Shaping an antibody Fv against a kinesin light chain-like protein

The surface covered by this binder is a mostly helical patch on a kinesin light chain-like protein from Paramuricea clavata. Hydrophobic side chains cluster where a helix runs into a loop, and charged and polar residues surround them. All structures here are predicted, and every effect on binding is a computed judgement of the modelled interface, not a measurement.

Target sequence: MNDYKSALESHQHALQIRLKLFGEDHSDTAANYDNIGDTQHEMKDYKSALESKQKALQIRLKLFEEGHSDTATVEVMTAFQLHNT

Starting Fv: VH: EVQLQESGPSLVKPSQTLSLTCSVTGDSVSRNAWSWIRKFPGNKLEYMGYIFNNGDTAYHPSLKSRISITRDTSKNQYYLQLNSVTTEDTATYYCARADGEYWGQGTSVTVSS VL: DIVLTQSPATLSVTPGDSVSLSCRASQSVYDGLHWYQQKSHESPRLLIKYISTLESGIPSRFSGSGSGTDFTLSINSVETEDFGMYFCQQLDEIIATFGGGTKLEIK

Folding the sequences together gives this model.
Amino acid sequence: MNDYKSALESHQHALQIRLKLFGEDHSDTAANYDNIGDTQHEMKDYKSALESKQKALQIRLKLFEEGHSDTATVEVMTAFQLHNT
Amino acid sequence: EVQLQESGPSLVKPSQTLSLTCSVTGDSVSRNAWSWIRKFPGNKLEYMGYIFNNGDTAYHPSLKSRISITRDTSKNQYYLQLNSVTTEDTATYYCARADGEYWGQGTSVTVSS
Amino acid sequence: DIVLTQSPATLSVTPGDSVSLSCRASQSVYDGLHWYQQKSHESPRLLIKYISTLESGIPSRFSGSGSGTDFTLSINSVETEDFGMYFCQQLDEIIATFGGGTKLEIK
Repeated sequence: MNDYKSALESHQHALQIRLKLFGEDHSDTAANYDNIGDTQHEMKDYKSALESKQKALQIRLKLFEEGHSDTATVEVMTAFQLHNT
Repeated sequence: EVQLQESGPSLVKPSQTLSLTCSVTGDSVSRNAWSWIRKFPGNKLEYMGYIFNNGDTAYHPSLKSRISITRDTSKNQYYLQLNSVTTEDTATYYCARADGEYWGQGTSVTVSS
Repeated sequence: DIVLTQSPATLSVTPGDSVSLSCRASQSVYDGLHWYQQKSHESPRLLIKYISTLESGIPSRFSGSGSGTDFTLSINSVETEDFGMYFCQQLDEIIATFGGGTKLEIK
């Protein structure tokens, strides 16, 4: 099913759960912002998509600076690649 | 490395209060949410509740009248208090970070006369 | 409340077999479906989060799939260290719930 509006609402619901349980500074929360940005991109809302992707990048950069995982390095490179498309 | 360790009594009498401590190292109890989970005889798992980064709590509805989860940020510990226990509260108790990534080793608690 | 029903309750296999473990939800779950392994005398270990995302350090023979109410954990070529309990967990609500578990045992 390609109902992007419904998918966006589902991602936003999931974000509320992740924010409550994990907070903003968590890799799962960053991934959720990526999903929101991907959906906004499919809806052709490119300004919102960029803002969502930038939020994900901001979180991943903070996690990398705190040394929480090597996974943050890979996710930062992925977000950088998306920003340049 | 994040590590969690449960401590407390292994035997509690019916009608008493069960009190457990989770000591956390490698992370802060004032960040993320932290949970208590228990495993009953027969391998059933139950989330008991959470303490969130701001100190608010959420509890399983069946426990809401008897449970309290608190923390001491200066000791980097969080606590379970379960009032008015019965033999049905016999279980292995785990503390865990809410994302499921890190668990304590578990502590076995028997409620018996 | 979202009830998770796991089947079978016990699955007896020989090392090298490939298996699938089922988790069925009482209502639709978006992406908050996770899988844990628990061996005797150990704490639960997160294997897969968000239906299909393999946790770091988990062997690639594990995979997850499904949507809506039907979810599957697959183990391709079971190894001796894989025997134990497997639980699904939903986190589509603040208070999570677990399935009843599937015991994977040596035949």

Numbering is sequential along each chain. The prefixes H: and L: mark the binder's heavy and light chains, and target residues have no prefix.

At the start, H:Ala33, H:Tyr50, H:Phe52, H:Ala98 and L:Leu91 gather around the target's Leu21, while H:Asp99 meets Phe22 and His26. The light chain follows the helix from Ser10 to Lys20 and forms salt bridges with Arg18 and Asp28. Each mutant is built from and compared with the current lead, the best design so far.

The first mutant, H:Arg97Tyr with L:Tyr30Ile, is predicted to impair binding. In the lead, H:Arg97 only grazes His26, whereas L:Tyr30 rests on Ser10 and His11 and hydrogen-bonds to the latter. The mutant cannot be placed reliably on the target, so its contacts are unknown, and neither substitution can be singled out.

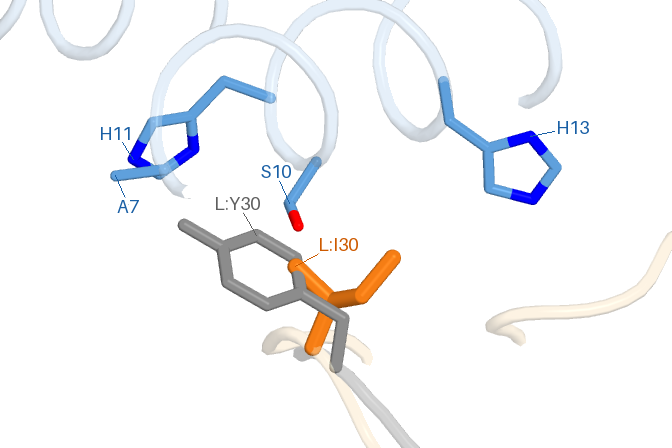
L:Tyr30Ile near Ser10 and His11, with the old side chain gray, the new one orange and target residues blue. In every panel, a dashed line is a polar contact in that particular model; the discussion ignores those that don't recur across predictions.

L:Leu91Asn is expected to leave binding about the same. The CDR-L3 leucine lies against Leu21, while the polar asparagine only brushes Ile17 and Leu21, and H:Phe52 also loses its packing on Leu21. Leucine seems dispensable here, but the lead stays unchanged.

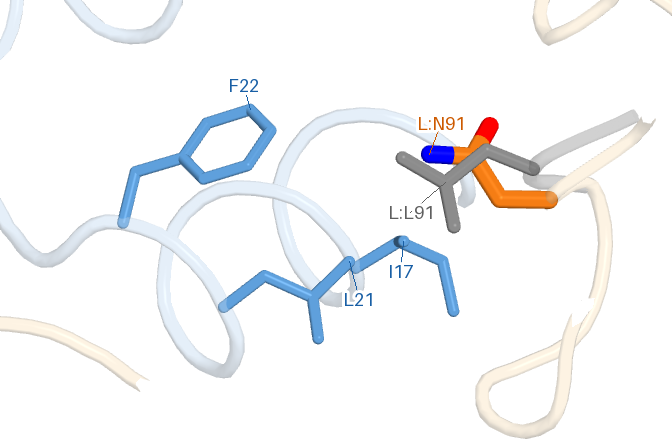
L:Leu91Asn beside the target's Ile17, Leu21 and Phe22.

Combining H:Asn32Phe, H:Phe52Leu, L:Tyr30Leu and L:Asp31Glu is expected to give a weaker binder. H:Asn32 has only marginal contacts, but H:Phe52 covers Lys20 and Leu21, L:Tyr30 lies on the helix, and L:Asp31 pairs with Arg18. Without a trustworthy model of the new complex, we cannot tell which interaction suffers.

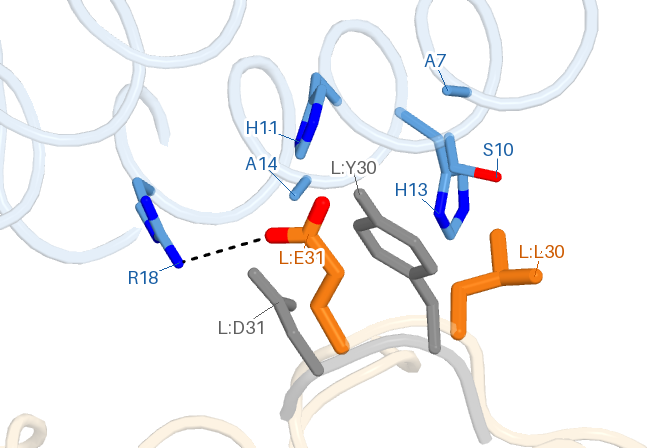
L:Asp31Glu and L:Tyr30Leu, shown with Ser10, His11 and Arg18.

H:Asn32Tyr, in CDR-H1, has little predicted effect on binding. The asparagine skims Leu21, Phe22 and His26, and the larger aromatic ring settles against Phe22 and His26. Added contact does not automatically help, and the substitution is not kept.

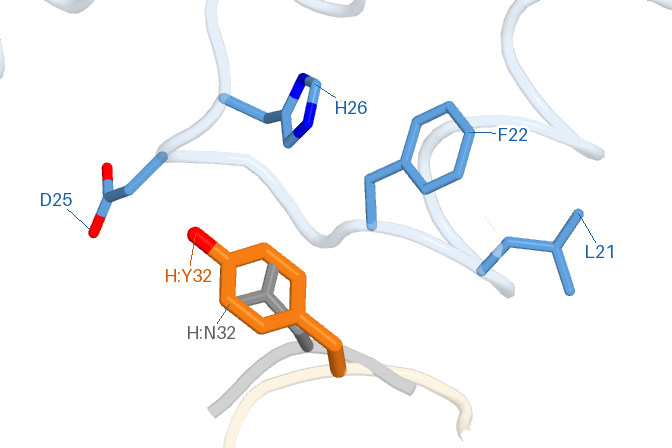
H:Asn32Tyr next to the target's Phe22 and His26.

H:Ala33Leu is predicted to impair binding severely. The alanine sits against Leu21, close enough for their backbones to hydrogen-bond. The mutant has no dependable bound arrangement, and a reasonable inference is that a branched leucine is too large for so close an approach.

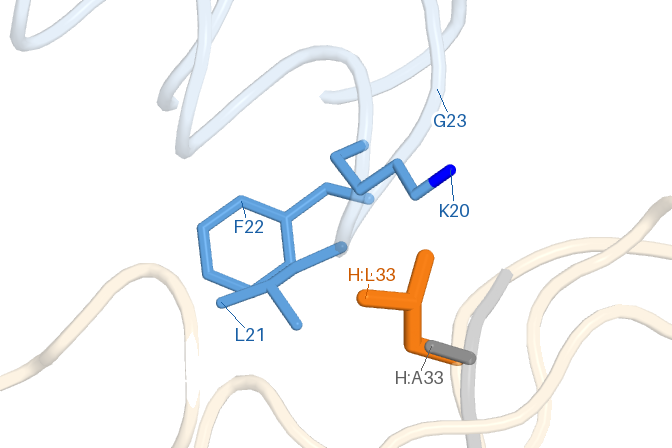
H:Ala33Leu laid onto the earlier design's pose, with Lys20, Leu21, Phe22 and Gly23.

With L:Asp31Tyr, the Fv is expected to be a much weaker binder. This CDR-L1 aspartate forms a salt bridge with Arg18, which a neutral tyrosine cannot replace. The new pose is uncertain, so the cause may be lost charge, added bulk or both.

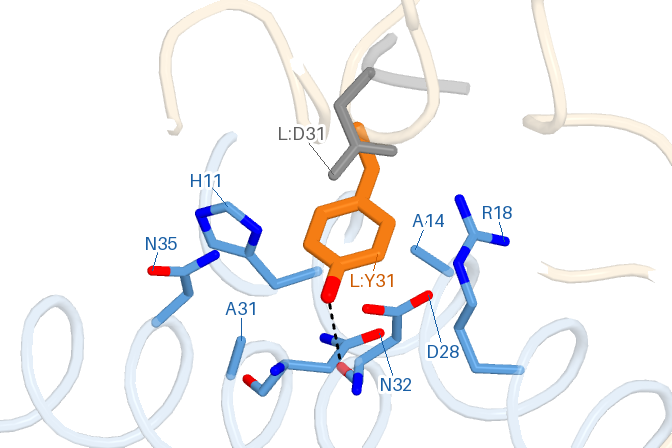
L:Asp31Tyr among the target's Ala14, Arg18, Asp28 and Asn35.

L:Asp92Glu leaves predicted binding essentially level. The hydrogen bond from this residue's backbone to His13 gives way to glancing contact with His13 and Ile17. Elsewhere, H:Arg31 gains a salt bridge with Glu66 and L:Leu91 reaches Phe22, perhaps offsetting the loss. The aspartate stays.

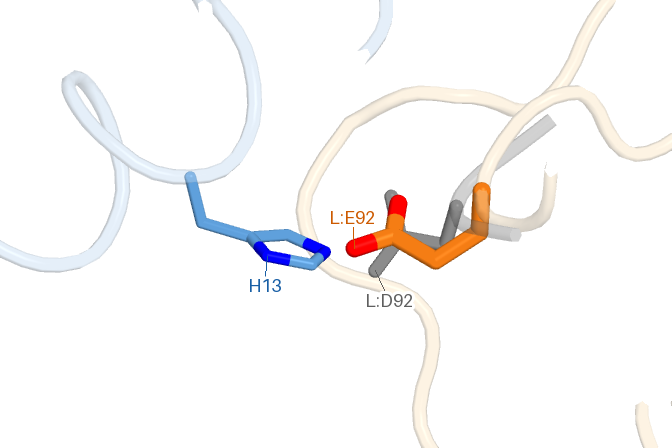
L:Asp92Glu beside the target's His13.

Together, L:Tyr30Asn, L:Lys49Asn, L:Glu93Met and L:Ile94Glu are predicted to impair binding. They remove the ring over Ser10 and His11, the framework charge paired with Asp28, and the hydrophobic side chain on Ile17 and Lys20, while L:Glu93 hardly meets the target. Any of these changes could matter, and the modelled complex is too uncertain to separate them.

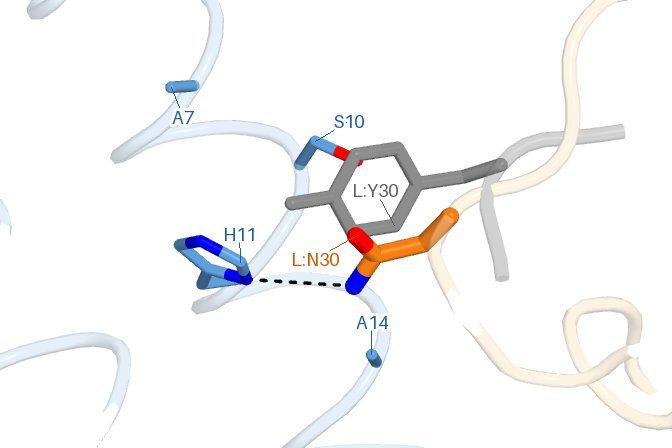
L:Tyr30Asn with the target's Ala7, Ser10, His11 and Ala14.

The mutant carrying H:Phe52Trp, H:Asp99Thr, L:Tyr50Glu and L:Asp92Thr is expected to be a far weaker binder. All the replaced residues engage the target, and no reliable pose emerges. L:Tyr50 packs and hydrogen-bonds with Arg18 and Asp28, so a glutamate there might be repelled by Asp28, although that effect is not isolated.

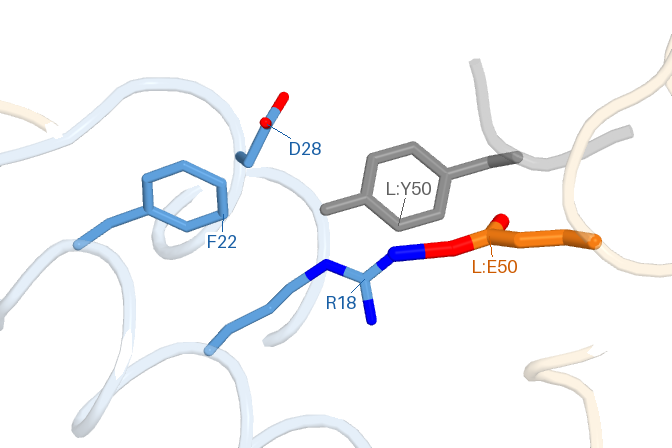
L:Tyr50Glu near the target's Arg18, Phe22 and Asp28.

H:Ala33Ser with L:Tyr30Phe is predicted to improve binding. The serine hydrogen-bonds to the backbone of Leu21, though the alanine's packing is gone. The phenylalanine still lies on Ser10 and His11 but lacks the hydroxyl, and the hydrogen bond to His11 disappears. Serine is plausibly small enough to fit where leucine is not, but the contacts do not reveal which substitution helps. This mutant becomes the current lead.

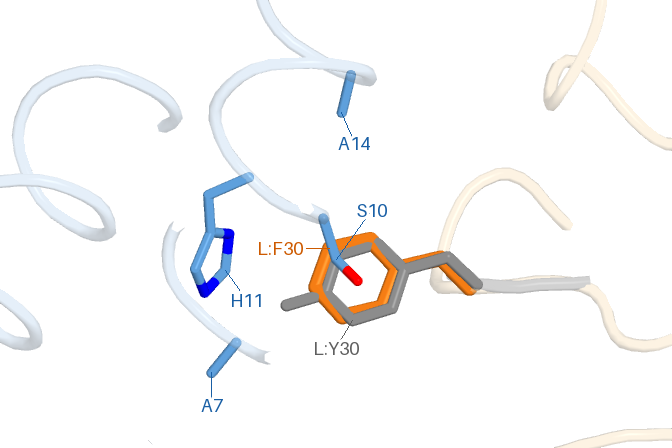
L:Tyr30Phe alongside the target's Ser10, His11 and Ala14.

H:Asp99Glu, in CDR-H3, is expected to make a stronger binder and is carried forward. Both acids lie against Phe22 and His26 and hydrogen-bond to His26, so the contacts alone do not explain the gain. The extra methylene may let the carboxylate reach the histidine with better geometry.

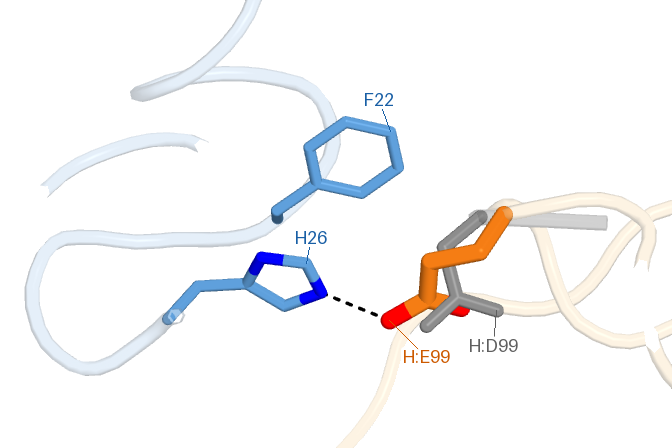
H:Asp99Glu beside the target's Phe22 and His26.

Pairing H:Tyr50Leu with L:Ile94Val is predicted to impair binding. Both side chains shrink, and their packing, on Leu21 for H:Tyr50 and on Ile17 and Lys20 for L:Ile94, fades to slight contact. The lead's salt bridge between H:Asp56 and Lys20 is also lost. The smaller residues probably leave this hydrophobic patch poorly covered.

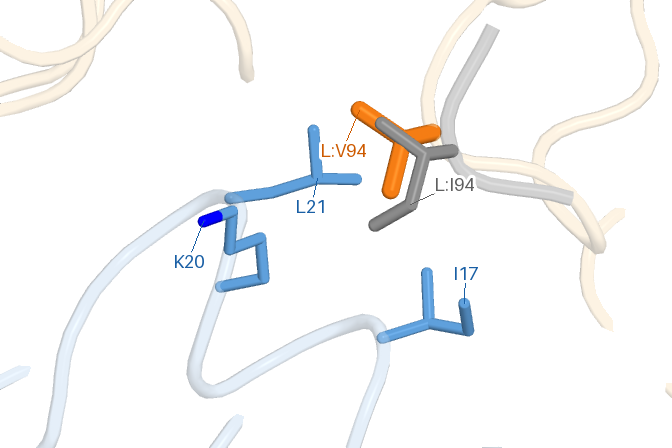
L:Ile94Val with the target's Ile17, Lys20 and Leu21.

L:Leu91Gln is predicted to improve binding, and it joins the current lead. Glutamine lies against Leu21 as leucine does, so no new contact accounts for the gain. Being longer than the asparagine tried earlier, it may preserve packing while placing its amide in a more favorable environment.

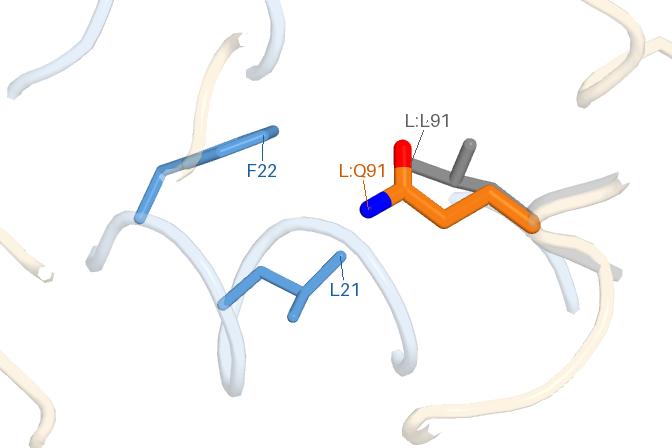
L:Leu91Gln next to the target's Leu21 and Phe22.

A much weaker binder is expected from H:Phe52Glu, H:Asn53Ser, L:Phe30Asn and L:Tyr50His together. H:Glu52 forms a salt bridge with Lys20 but leaves Leu21, and H:Ser53 has no stable contact. L:Asn30 hydrogen-bonds to Ser10 but no longer covers His11 and Ala14, while L:His50 hydrogen-bonds to Arg18 and Asp28 without the tyrosine's packing. H:Ser33 and H:Ala98 gain contact with Leu21, but H:Ala98 loses Phe22 and H:Glu99 loses His26. New polar contacts apparently fail to repay these losses.

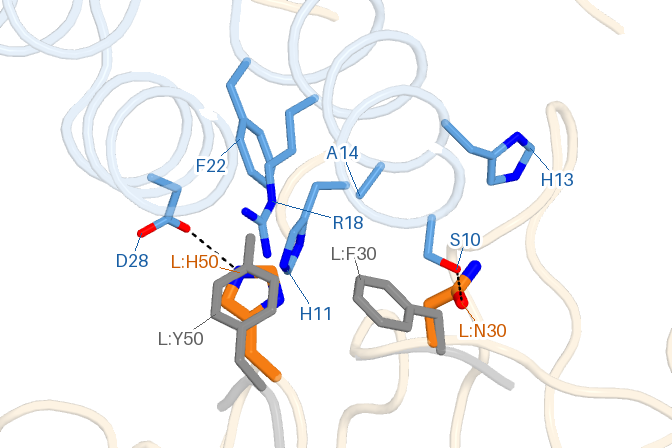
L:Tyr50His and L:Phe30Asn, shown with Ser10, His11, Arg18 and Asp28.

H:Glu99Gln is predicted to impair binding. The amide stays on Phe22 but gives up His26 and hydrogen-bonds to Asp28 instead, and H:Ala98 slips off Phe22. Because glutamine and glutamate are nearly the same size, the comparison suggests that the carboxylate is what holds this side chain on His26.

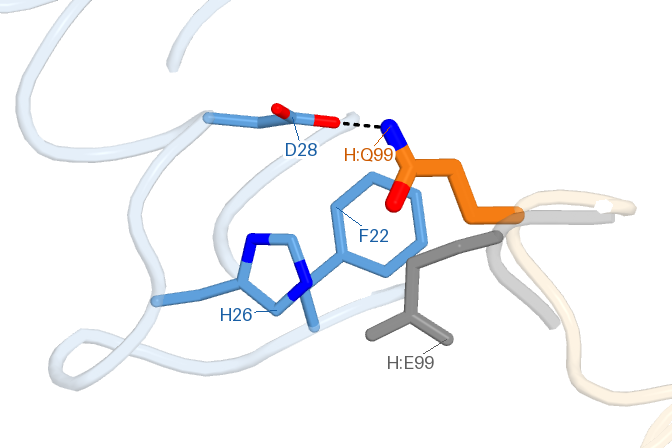
H:Glu99Gln among the target's Phe22, His26 and Asp28.

The combination of H:Asn53Leu, H:Asn54Asp, L:Phe30Gly and L:Ile51Val is expected to be a stronger binder and becomes the current lead. In CDR-H2, leucine packs against Phe22, which the asparagine only grazes, and H:Asp54 brings a previously unengaged position into a salt bridge with Lys20. L:Gln91 also gains Phe22. L:Gly30 surrenders nearly all the ring's contact with the helix, and neither L:Ile51 nor L:Val51 has a steady target partner. The CDR-H2 changes are a plausible source of the gain, but none is tested alone.

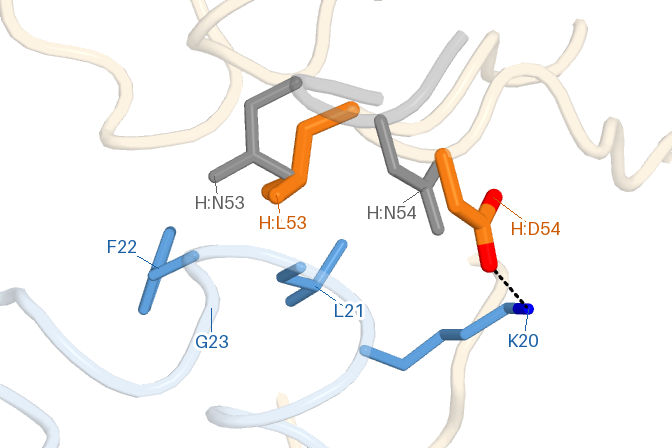
H:Asn53Leu and H:Asn54Asp beside Lys20, Leu21, Phe22 and Gly23.

H:Phe52Ile, H:Glu99Thr, L:Gly30Pro and L:Asp92Ser are together predicted to impair binding greatly. Much packing survives, with H:Ile52 on Lys20 and Leu21 and H:Thr99 on Phe22 and His26. L:Pro30 even adds packing on Ser10, and L:Asp31 gains a hydrogen bond to Asn35. However, the hydrogen bonds to His26 and His13 vanish, H:Asp54 and H:Asp56 part from Lys20, and L:Gln91 leaves Phe22. The lost polar interactions probably contribute to the decline.

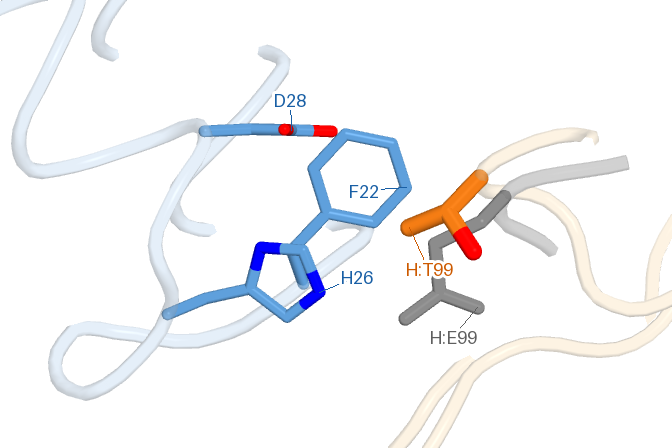
H:Glu99Thr with the target's Phe22, His26 and Asp28.

L:Glu55Asp with L:Asp92Met is expected to bind about as well as the current lead and is not adopted. Neither L:Glu55 nor its replacement engages the target consistently. The methionine keeps the backbone hydrogen bond to His13 and lies against His13 and Ala14, while L:Asp31 gains a hydrogen bond to Asn35 and L:Gln91 loses Phe22. The charge of L:Asp92 therefore seems unnecessary.

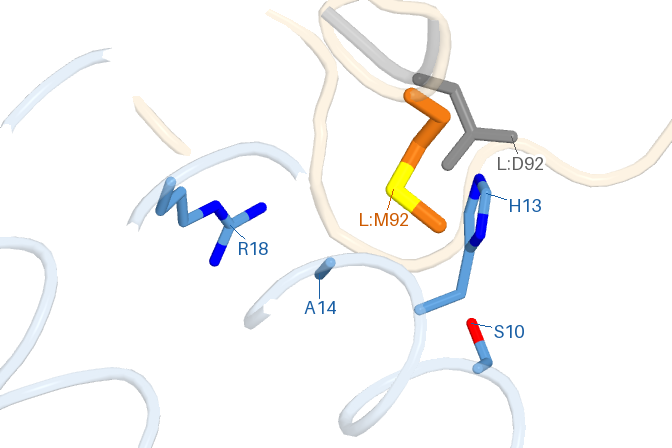
L:Asp92Met near the target's Ser10, His13, Ala14 and Arg18.

The best design overall carries H:Ala33Ser, H:Asn53Leu, H:Asn54Asp, H:Asp99Glu, L:Tyr30Gly, L:Ile51Val and L:Leu91Gln. It is expected to be a much stronger binder than the starting Fv, and its interface is modelled with confidence.

Final Fv: VH: EVQLQESGPSLVKPSQTLSLTCSVTGDSVSRNSWSWIRKFPGNKLEYMGYIFLDGDTAYHPSLKSRISITRDTSKNQYYLQLNSVTTEDTATYYCARAEGEYWGQGTSVTVSS VL: DIVLTQSPATLSVTPGDSVSLSCRASQSVGDGLHWYQQKSHESPRLLIKYVSTLESGIPSRFSGSGSGTDFTLSINSVETEDFGMYFCQQQDEIIATFGGGTKLEIK

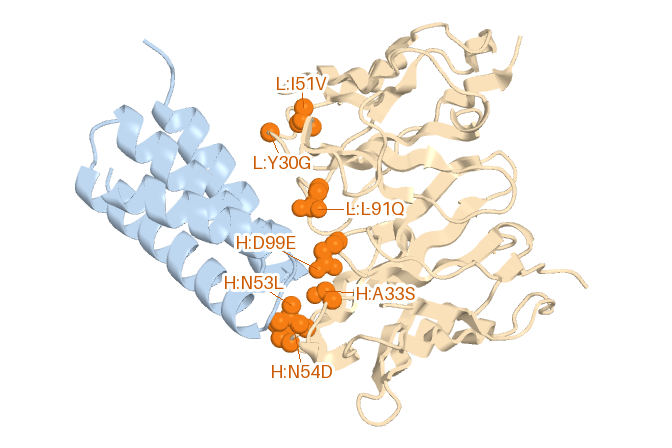
The whole final complex, with the target pale blue, the binder pale orange and side chains that differ from the start as orange spheres.

For this target, the predictions favor a binder that encloses Leu21 and Phe22. The aromatic H:Tyr50 and H:Phe52 cover Leu21, H:Leu53 and H:Ala98 meet Phe22, L:Gln91 reaches both, and L:Ile94 extends the cover to Ile17. A small residue such as H:Ser33 suits the close approach to the backbone of Leu21.

Around this core, they favor complementary polar groups: H:Glu99 at His26, where it outperforms aspartate and glutamine, H:Asp54 and H:Asp56 at Lys20, L:Asp31 at Arg18, and L:Lys49 with L:Tyr50 at Asp28. Light-chain position 92 tolerates glutamate or methionine, and light-chain position 30 need not be aromatic, at least in the final context.

The clearest things to avoid are bulk at heavy-chain position 33, an aromatic ring in place of L:Asp31, and neutralizing H:Glu99. The combined mutants suggest, less directly, that it is also unfavorable to shrink the side chains covering Ile17 and Leu21 or to trade their packing for extra polar contacts.